# Designing a nanobody against a VapC toxin

The target was a bacterial VapC family toxin from a type II toxin-antitoxin system.

Target sequence: MKYLVDTNVCIFLMKNTYPAMTRRFLSMDPSDFYISSVTLYELEYGAEKSKWGERNRNNLMLFLSPFSIIPFDSNDAYYAGKIRNYLEEKGTLIGPYDIQIAAQGLARNMVVLTHNVDEFKRVPDLKTEDWVA

Starting nanobody, numbered sequentially along the chain: QVQLVESGGGLVQAGGSLRLSCAASGFTSSPFVMAWYRQAPGKEREWVAAIVSLIGSTRYADSVKGRFTISRDNAKNTVYLQMNSLKPEDTAVYYCNVEVLRSGLDFDDYWGQGTQVTVSA

The predicted pose of the binder on its target:
């Protein structure tokens, strides 16, 4: 099973906010987990905006090292366009970065691991899991 | 009250080994990264090794790669530095460092008092 880990879950893991989630994550093969380049952008921006220096950016990269980072490519863009139009027509638009992550999840047949299930479940056929519990 | 207590320093001959320990207590949030730094007389403090507390990923300074090993015991909130094939240039005060993430990807930074390592020729 391939999991696409969203930005908030990355933060929860880094902080060990939910120990049950962390234990489940650690029980699995690291090769099953993927990080969107969109999530990487959000984390890089967070590091740049904060008191994060080169040391702390290096530490972030060390945390991310077991994950496979997937780019946002032309096939992902095709799915993102379809998702955005669908959600606009239904009046249930979600954040632009969430659309891109959802597109990657659909295009690549991945389960989006998120605590923001209410937003992601608006995307038809997207598989989601919430390990907070 | 957060406290970091280093131990395991001492005098050792070149080629020898030492194992440093850093016991962490008083944290209300889990450590994100635990690290070792060192400071030789007249020099700036330099990073030596780091470990992501949760996943165990490690990184080393080039000067110690292959000779030093960082590890942790999360149950004891303790980080270790195994130092092998020690050289006189490894002589320094070694400091334990712990980073704890806060909101907005900010962090709090905690330091121990240091433990002396002296490597004689």
């Amino acid at each position: 099973m391939k999991y696409l880990v969203d930005t908030n879950v990355c933060i929860f893991l880094m902080k060990n906010t939910y120990p049950a989630m962390t234990r489940r994550f650690l029980s699995m093969d690291p090769s099953d987990f993927y990080i969107s380049s969109v999530t990487l952008y959000e984390l890089e921006y967070g590091a740049e905006k904060s008191k994060w220096g080169e040391r702390n950016r290096n530490n972030l990269m060390l945390f991310l090292s077991p994950f496979s980072i997937i780019p946002f490519d032309s096939n992902d863009a095709y799915y993102a366009g379809k998702i955005r139009n669908y959600l606009e027509e239904k009046g249930t638009l979600i954040g632009p970065y969430d659309i891109q992550i959802a597109a990657q999840g659909l295009a690549r047949n991945m389960v989006v691991l998120t605590h923001n299930v209410d937003e992601f479940k608006r995307v038809p056929d997207l598989k989601t899991e919430d390990w907070v519990a | 009250q957060v406290q970091l207590v280093e131990s395991g320093g001492g005098l050792v001959q070149a080629g020898g080994s030492l194992r440093l320990s850093c016991a962490a207590s008083g944290f209300t949030s889990s450590p994100f990264v635990m690290a070792w730094y060192r400071q030789a007389p007249g020099k700036e403090r330099e990073w030596v090794a780091a470990i992501v507390s949760l996943i165990g990923s490690t990184r080393y300074a080039d000067s110690v790669k292959g000779r030093f090993t960082i590890s942790r015991d999360n149950a004891k909130n303790t980080v270790y530095l195994q130092m092998n094939s020690l050289k006189p240039e490894d002589t320094a005060v070694y400091y334990c460092n712990v980073e704890v993430l806060r909101s907005g990807l900010d962090f709090d930074d905690y330091w121990g008092q240091g433990t002396q390592v002296t490597v004689s020729a």

Every structure and every effect on binding here came from a prediction model, so they are informed estimates and none was measured.

## Around the target's Arg55 and Phe63

We began with D109E, in the nanobody's CDR3, and predicted binding was essentially unchanged. Asp109 had formed a salt bridge with the target's Arg55, and glutamate, with the same charge and one more methylene, formed it too. The starting design remained the running best.

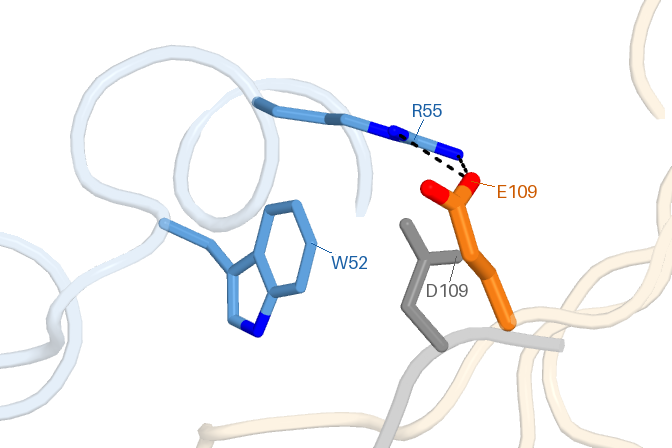
D109E is shown near the target's Trp52 and Arg55, with the old side chain in gray, the new one in orange and target residues in blue. These views use one predicted model apiece and draw its polar contacts as dashes; only those that persist from model to model count as bonds in the text.

The next candidate combined V52K in CDR2 with N97A in CDR3, and predicted binding was far weaker. The model could not place it reliably. Val52 had rested against the target's Leu62 and Phe63, while Asn97 only grazed Arg55. Pushing a charged lysine into that hydrophobic patch is a plausible cause, although the substitutions were not tested separately.

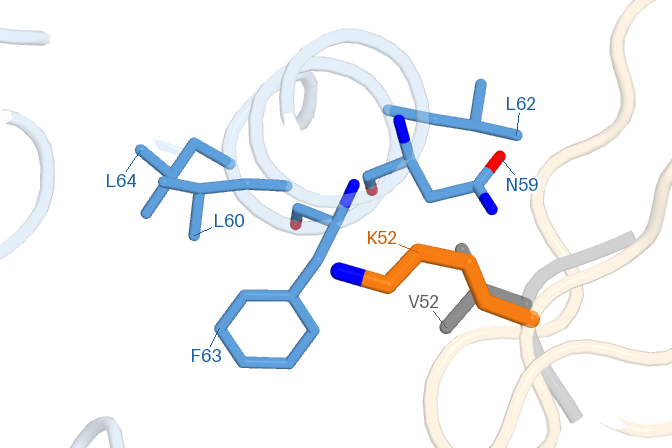
V52K is laid onto the earlier design's pose, near the target's Asn59, Leu60, Leu62, Phe63 and Leu64.

Pairing F32V in CDR1 with D109Y also gave a much poorer predicted binder, with no trustworthy placement. Phe32 had lain against the target's Met14, Asn59 and Phe63, a span that valine is probably too short to cover. Tyrosine at 109, meanwhile, removed the charge that paired with Arg55. Either loss might have been enough.

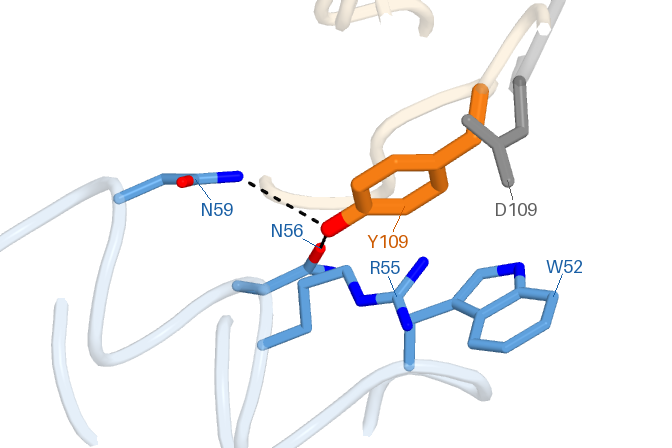
D109Y is shown with the target's Trp52, Arg55, Asn56 and Asn59.

Then came F107P in CDR3, which was predicted to stabilize the complex. Phenylalanine had contacted the target's Asn56, and proline reached Trp52 as well. Nearby, hydrogen bonds appeared from the binder's Glu99 to Asn56, from its Gly104 backbone to Lys15, and from its Asp106 to Ser50, although Leu105 left the target's Leu43. The gains along the loop suggest that CDR3 had settled into a better fit. This candidate became the running best.

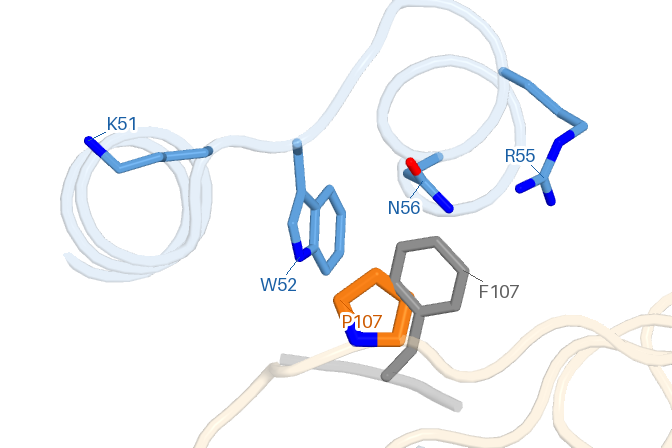
F107P is shown beside the target's Lys51, Trp52, Arg55 and Asn56.

## The surfaces near the target's Leu62 and Lys15

With Pro107 in place, S57K in CDR2 weakened predicted binding. Serine had touched the target's Leu62, and so did lysine, while the binder's Leu105 regained Leu43. Those contacts do not explain the decline, and we kept the serine.

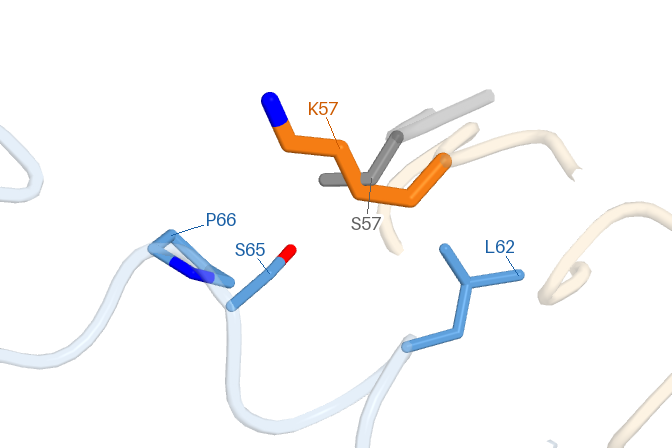
S57K is shown near the target's Leu62, Ser65 and Pro66.

The CDR3 pair N97F and R102E was predicted to destabilize the complex. Phenylalanine at 97 made only marginal contact with the target's Arg55, as asparagine had. Position 102 held Lys15 through its backbone, so that hydrogen bond survived the charge reversal. The changes came elsewhere: the binder's Leu105 and Asp106 gained contacts, but its Val33, Val52 and Ser57 lost theirs with Asn59, Phe63 and Leu62, respectively. Perhaps the nanobody had shifted away from that helix.

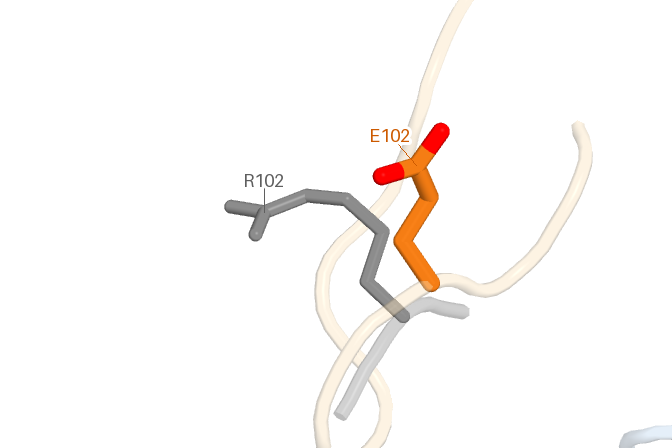
R102E is shown with no target residue close enough to be drawn.

With L101E and S103K, both in CDR3, predicted binding fell steeply and the model found no dependable arrangement. Leu101 had nestled against the target's Met14 and Lys15, whereas Ser103 only brushed Lys15. You might expect glutamate to suit a neighboring lysine, but much of a lysine side chain is hydrocarbon, and leucine may have been using that surface. The new lysine at 103 could also have repelled Lys15.

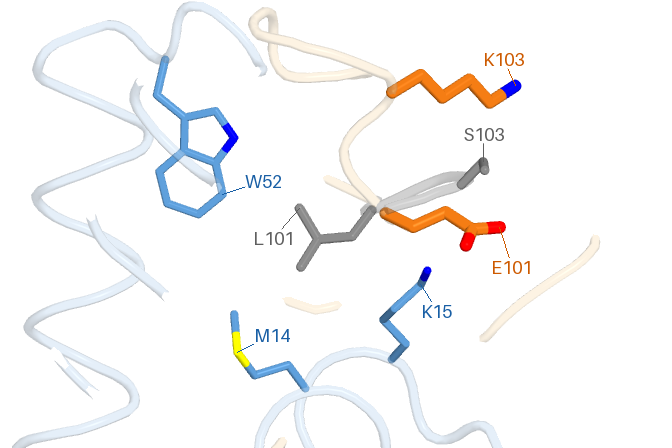
L101E and S103K are laid onto the earlier design's pose, near the target's Met14, Lys15 and Trp52.

Another candidate carried L101W with S30A in CDR1, and it was a far poorer predicted binder, again with an uncertain placement. Alanine could not supply the side-chain hydrogen bond that Ser30 had offered the target's Asn16, and tryptophan may have been too bulky for the space by Met14. Both candidates that replaced Leu101 fit a preference for a medium-sized hydrophobic residue, but each carried a second substitution.

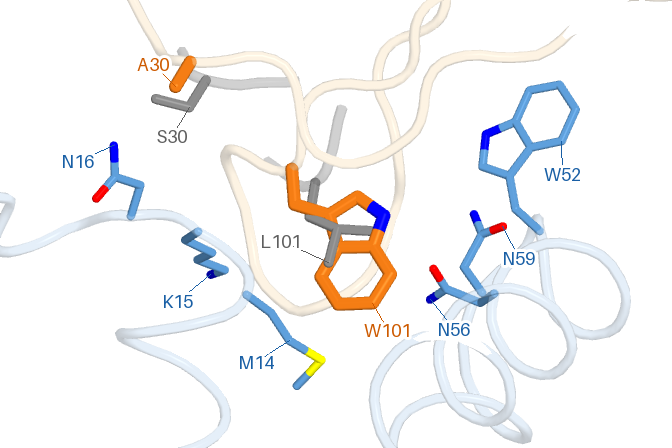
L101W and S30A are shown with the target's Met14, Lys15, Asn16, Trp52, Asn56 and Asn59.

## The tips of CDR2 and CDR3

I55T, in CDR2, left predicted binding about where it was. Isoleucine had leaned on the target's Phe63 and Pro66, while threonine made only light contact with Phe25 and Leu26. Elsewhere, the binder's framework Tyr37 gained contact with Arg55 and its Ser57 lost Leu62. Apparently a smaller, partly polar branched residue was tolerated here, but the running best kept Ile55.

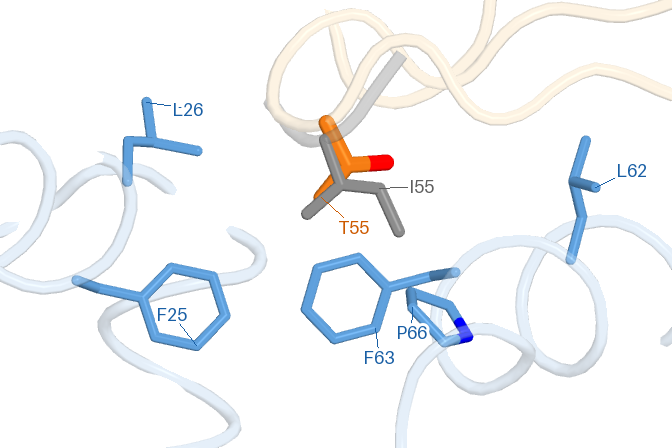
I55T is shown among the target's Phe25, Leu26, Leu62, Phe63 and Pro66.

In CDR3, L105H made predicted binding much weaker. Leucine had fitted against the target's Ile11, Gly46 and Trp52, with a backbone hydrogen bond to Trp52. Histidine kept Ile11 and Gly46 but lost Trp52, and its backbone bonded to Asn56 instead. The hydrogen bonds from the binder's Glu99 to Asn56 and Gly104 to Lys15 also vanished. As a lone substitution, this was clear evidence that the position mattered, probably because a polar ring suits this largely nonpolar pocket poorly.

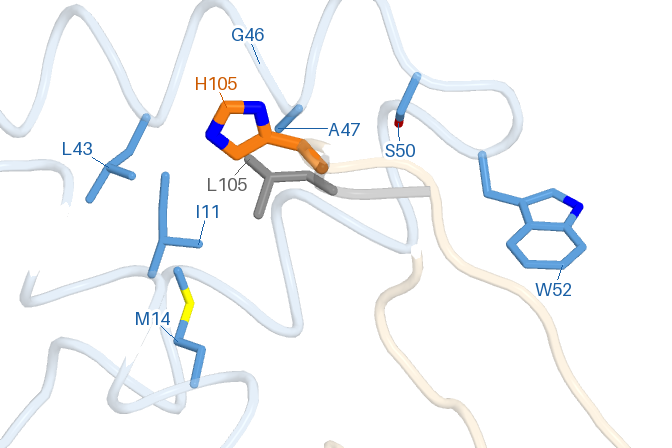
L105H is shown with the target's Ile11, Met14, Leu43, Gly46, Ala47, Ser50 and Trp52.

Combining E99K and S103T in the same loop was predicted to destabilize the complex severely, leaving no credible binding geometry. Glu99 had hydrogen-bonded to the target's Asn56 and Asn59. Lysine cannot accept hydrogen bonds through its charged side chain, and it would bring a positive charge near Arg55. That seems likelier to matter than a methyl group added at the peripheral Ser103, though we cannot separate them.

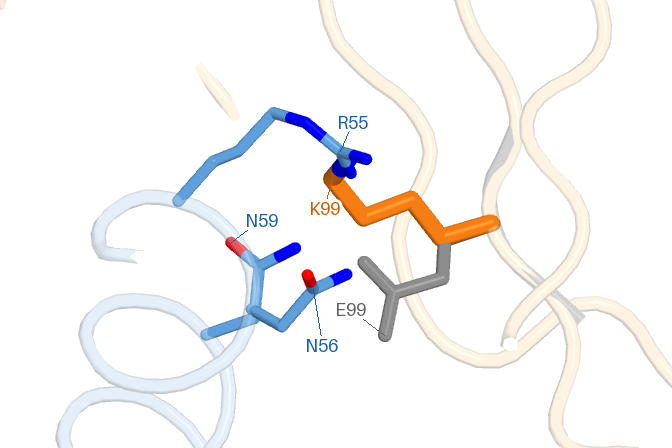
E99K is laid onto the earlier design's pose, beside the target's Arg55, Asn56 and Asn59.

## Along the target's Leu26 and Trp52

Next, L54I in CDR2 was joined with D109E, and predicted binding was stronger. Isoleucine kept leucine's contacts with the target's Thr22 and Leu26 and exchanged Leu13 for Asn16. Glu109 maintained the Arg55 salt bridge and also touched Trp52. The binder's Ser57 and Asn97 gained hydrogen bonds to Ser65 and Arg55, while its Glu99, Gly104 and Leu105 each gave up a hydrogen bond. D109E alone had been neutral, but that was before Pro107, so the credit stayed with the pair. Both joined the running best.

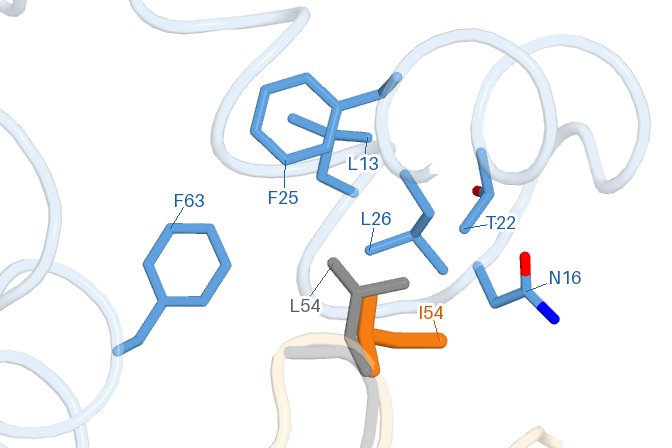
L54I is shown with the target's Leu13, Asn16, Thr22, Phe25, Leu26 and Phe63.

On that background, I55G gave a far poorer predicted binder. Isoleucine's contacts with the target's Phe63 and Pro66 disappeared, and glycine scarcely reached Leu26. The neighboring Ile54 also came away from Asn16 and Leu26. Since threonine had been tolerated, the likely trouble was losing the side chain altogether, which can both empty a space and loosen a loop.

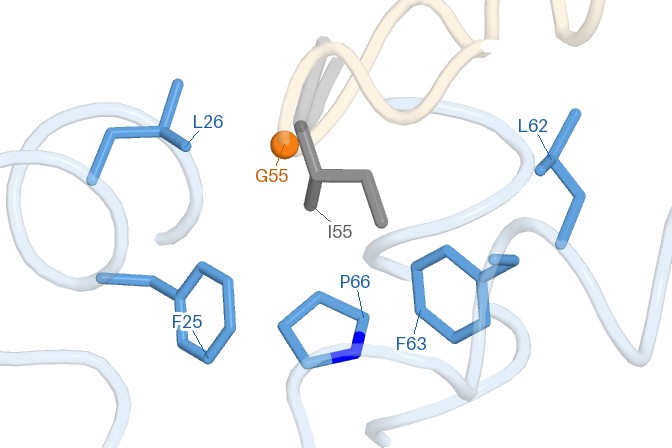
I55G is shown near the target's Phe25, Leu26, Leu62, Phe63 and Pro66.

I54S together with P107L was predicted to stabilize the complex. Serine gave up isoleucine's contacts with the target's Thr22 and Leu26, stayed beside Asn16 and hydrogen-bonded to the backbone of Leu13. The binder's Ile55 now reached Leu26, perhaps compensating. Proline had by then been engaging Lys51 and Trp52, whereas leucine lay against Trp52 and Asn56. The binder's Tyr37 gained a hydrogen bond to Arg55, while its Ser30 and Ser57 lost theirs to Asn16 and Ser65. Neither substitution could be credited alone, and both entered the running best.

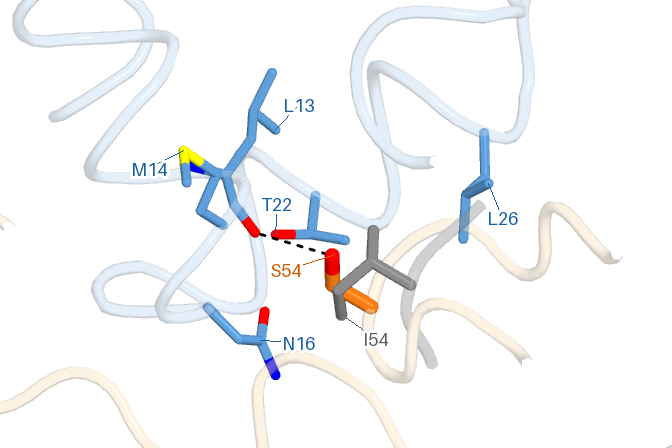
I54S is shown with the target's Leu13, Met14, Asn16, Thr22 and Leu26.

The CDR2 pair A50F and I55V lowered predicted binding. Alanine had hardly reached the target's Asn59 and Leu62, while phenylalanine pressed against Arg55 and Asn59. Valine kept Phe25, Phe63 and Pro66 but lost Leu26. The binder's Ser30 and Ser57 gained hydrogen bonds, yet its Glu99 lost hold of Asn59, and Tyr37 lay less closely against Arg55. The new ring may have crowded those partners aside, though the shorter valine could share the blame.

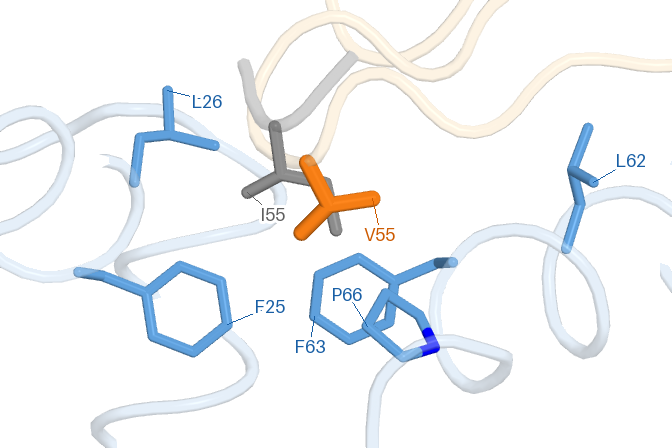
I55V is shown among the target's Phe25, Leu26, Leu62, Phe63 and Pro66.

## The whole interface

The best design overall was the candidate that introduced Ser54 and Leu107. It differed from the start by L54S, F107L and D109E, and it was a far better predicted binder, with a confidently modelled interface.

Final sequence: QVQLVESGGGLVQAGGSLRLSCAASGFTSSPFVMAWYRQAPGKEREWVAAIVSSIGSTRYADSVKGRFTISRDNAKNTVYLQMNSLKPEDTAVYYCNVEVLRSGLDLDEYWGQGTQVTVSA

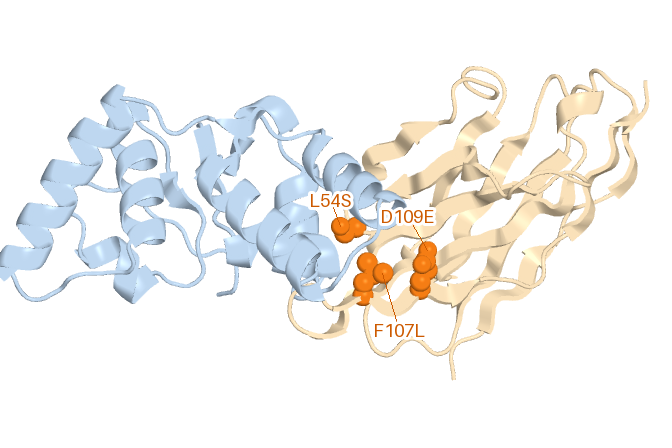
The final complex is shown with the target in pale blue, the binder in pale orange and side chains that differ from the start as orange spheres.

So what did this target want? The predictions favored hydrophobic side chains over its nonpolar surfaces: the binder's Phe32, Val52 and Ile55 around Phe63, and its Leu101, Leu105 and Leu107 around Trp52. Single substitutions made the clearest case for leucine at 105 and for a side chain at 55, where threonine also served.

Among the polar contacts, the favored design had Glu99 bonding to the target's Asn56 and Asn59, with Tyr37 and an acidic residue at 109 holding Arg55. Its small Ser54 bonded to the backbone of Leu13, and Asp106 to Ser50.

The predictions argued against histidine at binder position 105, glycine at 55 and lysine at 57. More tentatively, since these came in pairs, they disfavored charge at 52 or 101, extra bulk at 50 or 101, a smaller residue at 32, and loss of the negative charge at 99 or 109.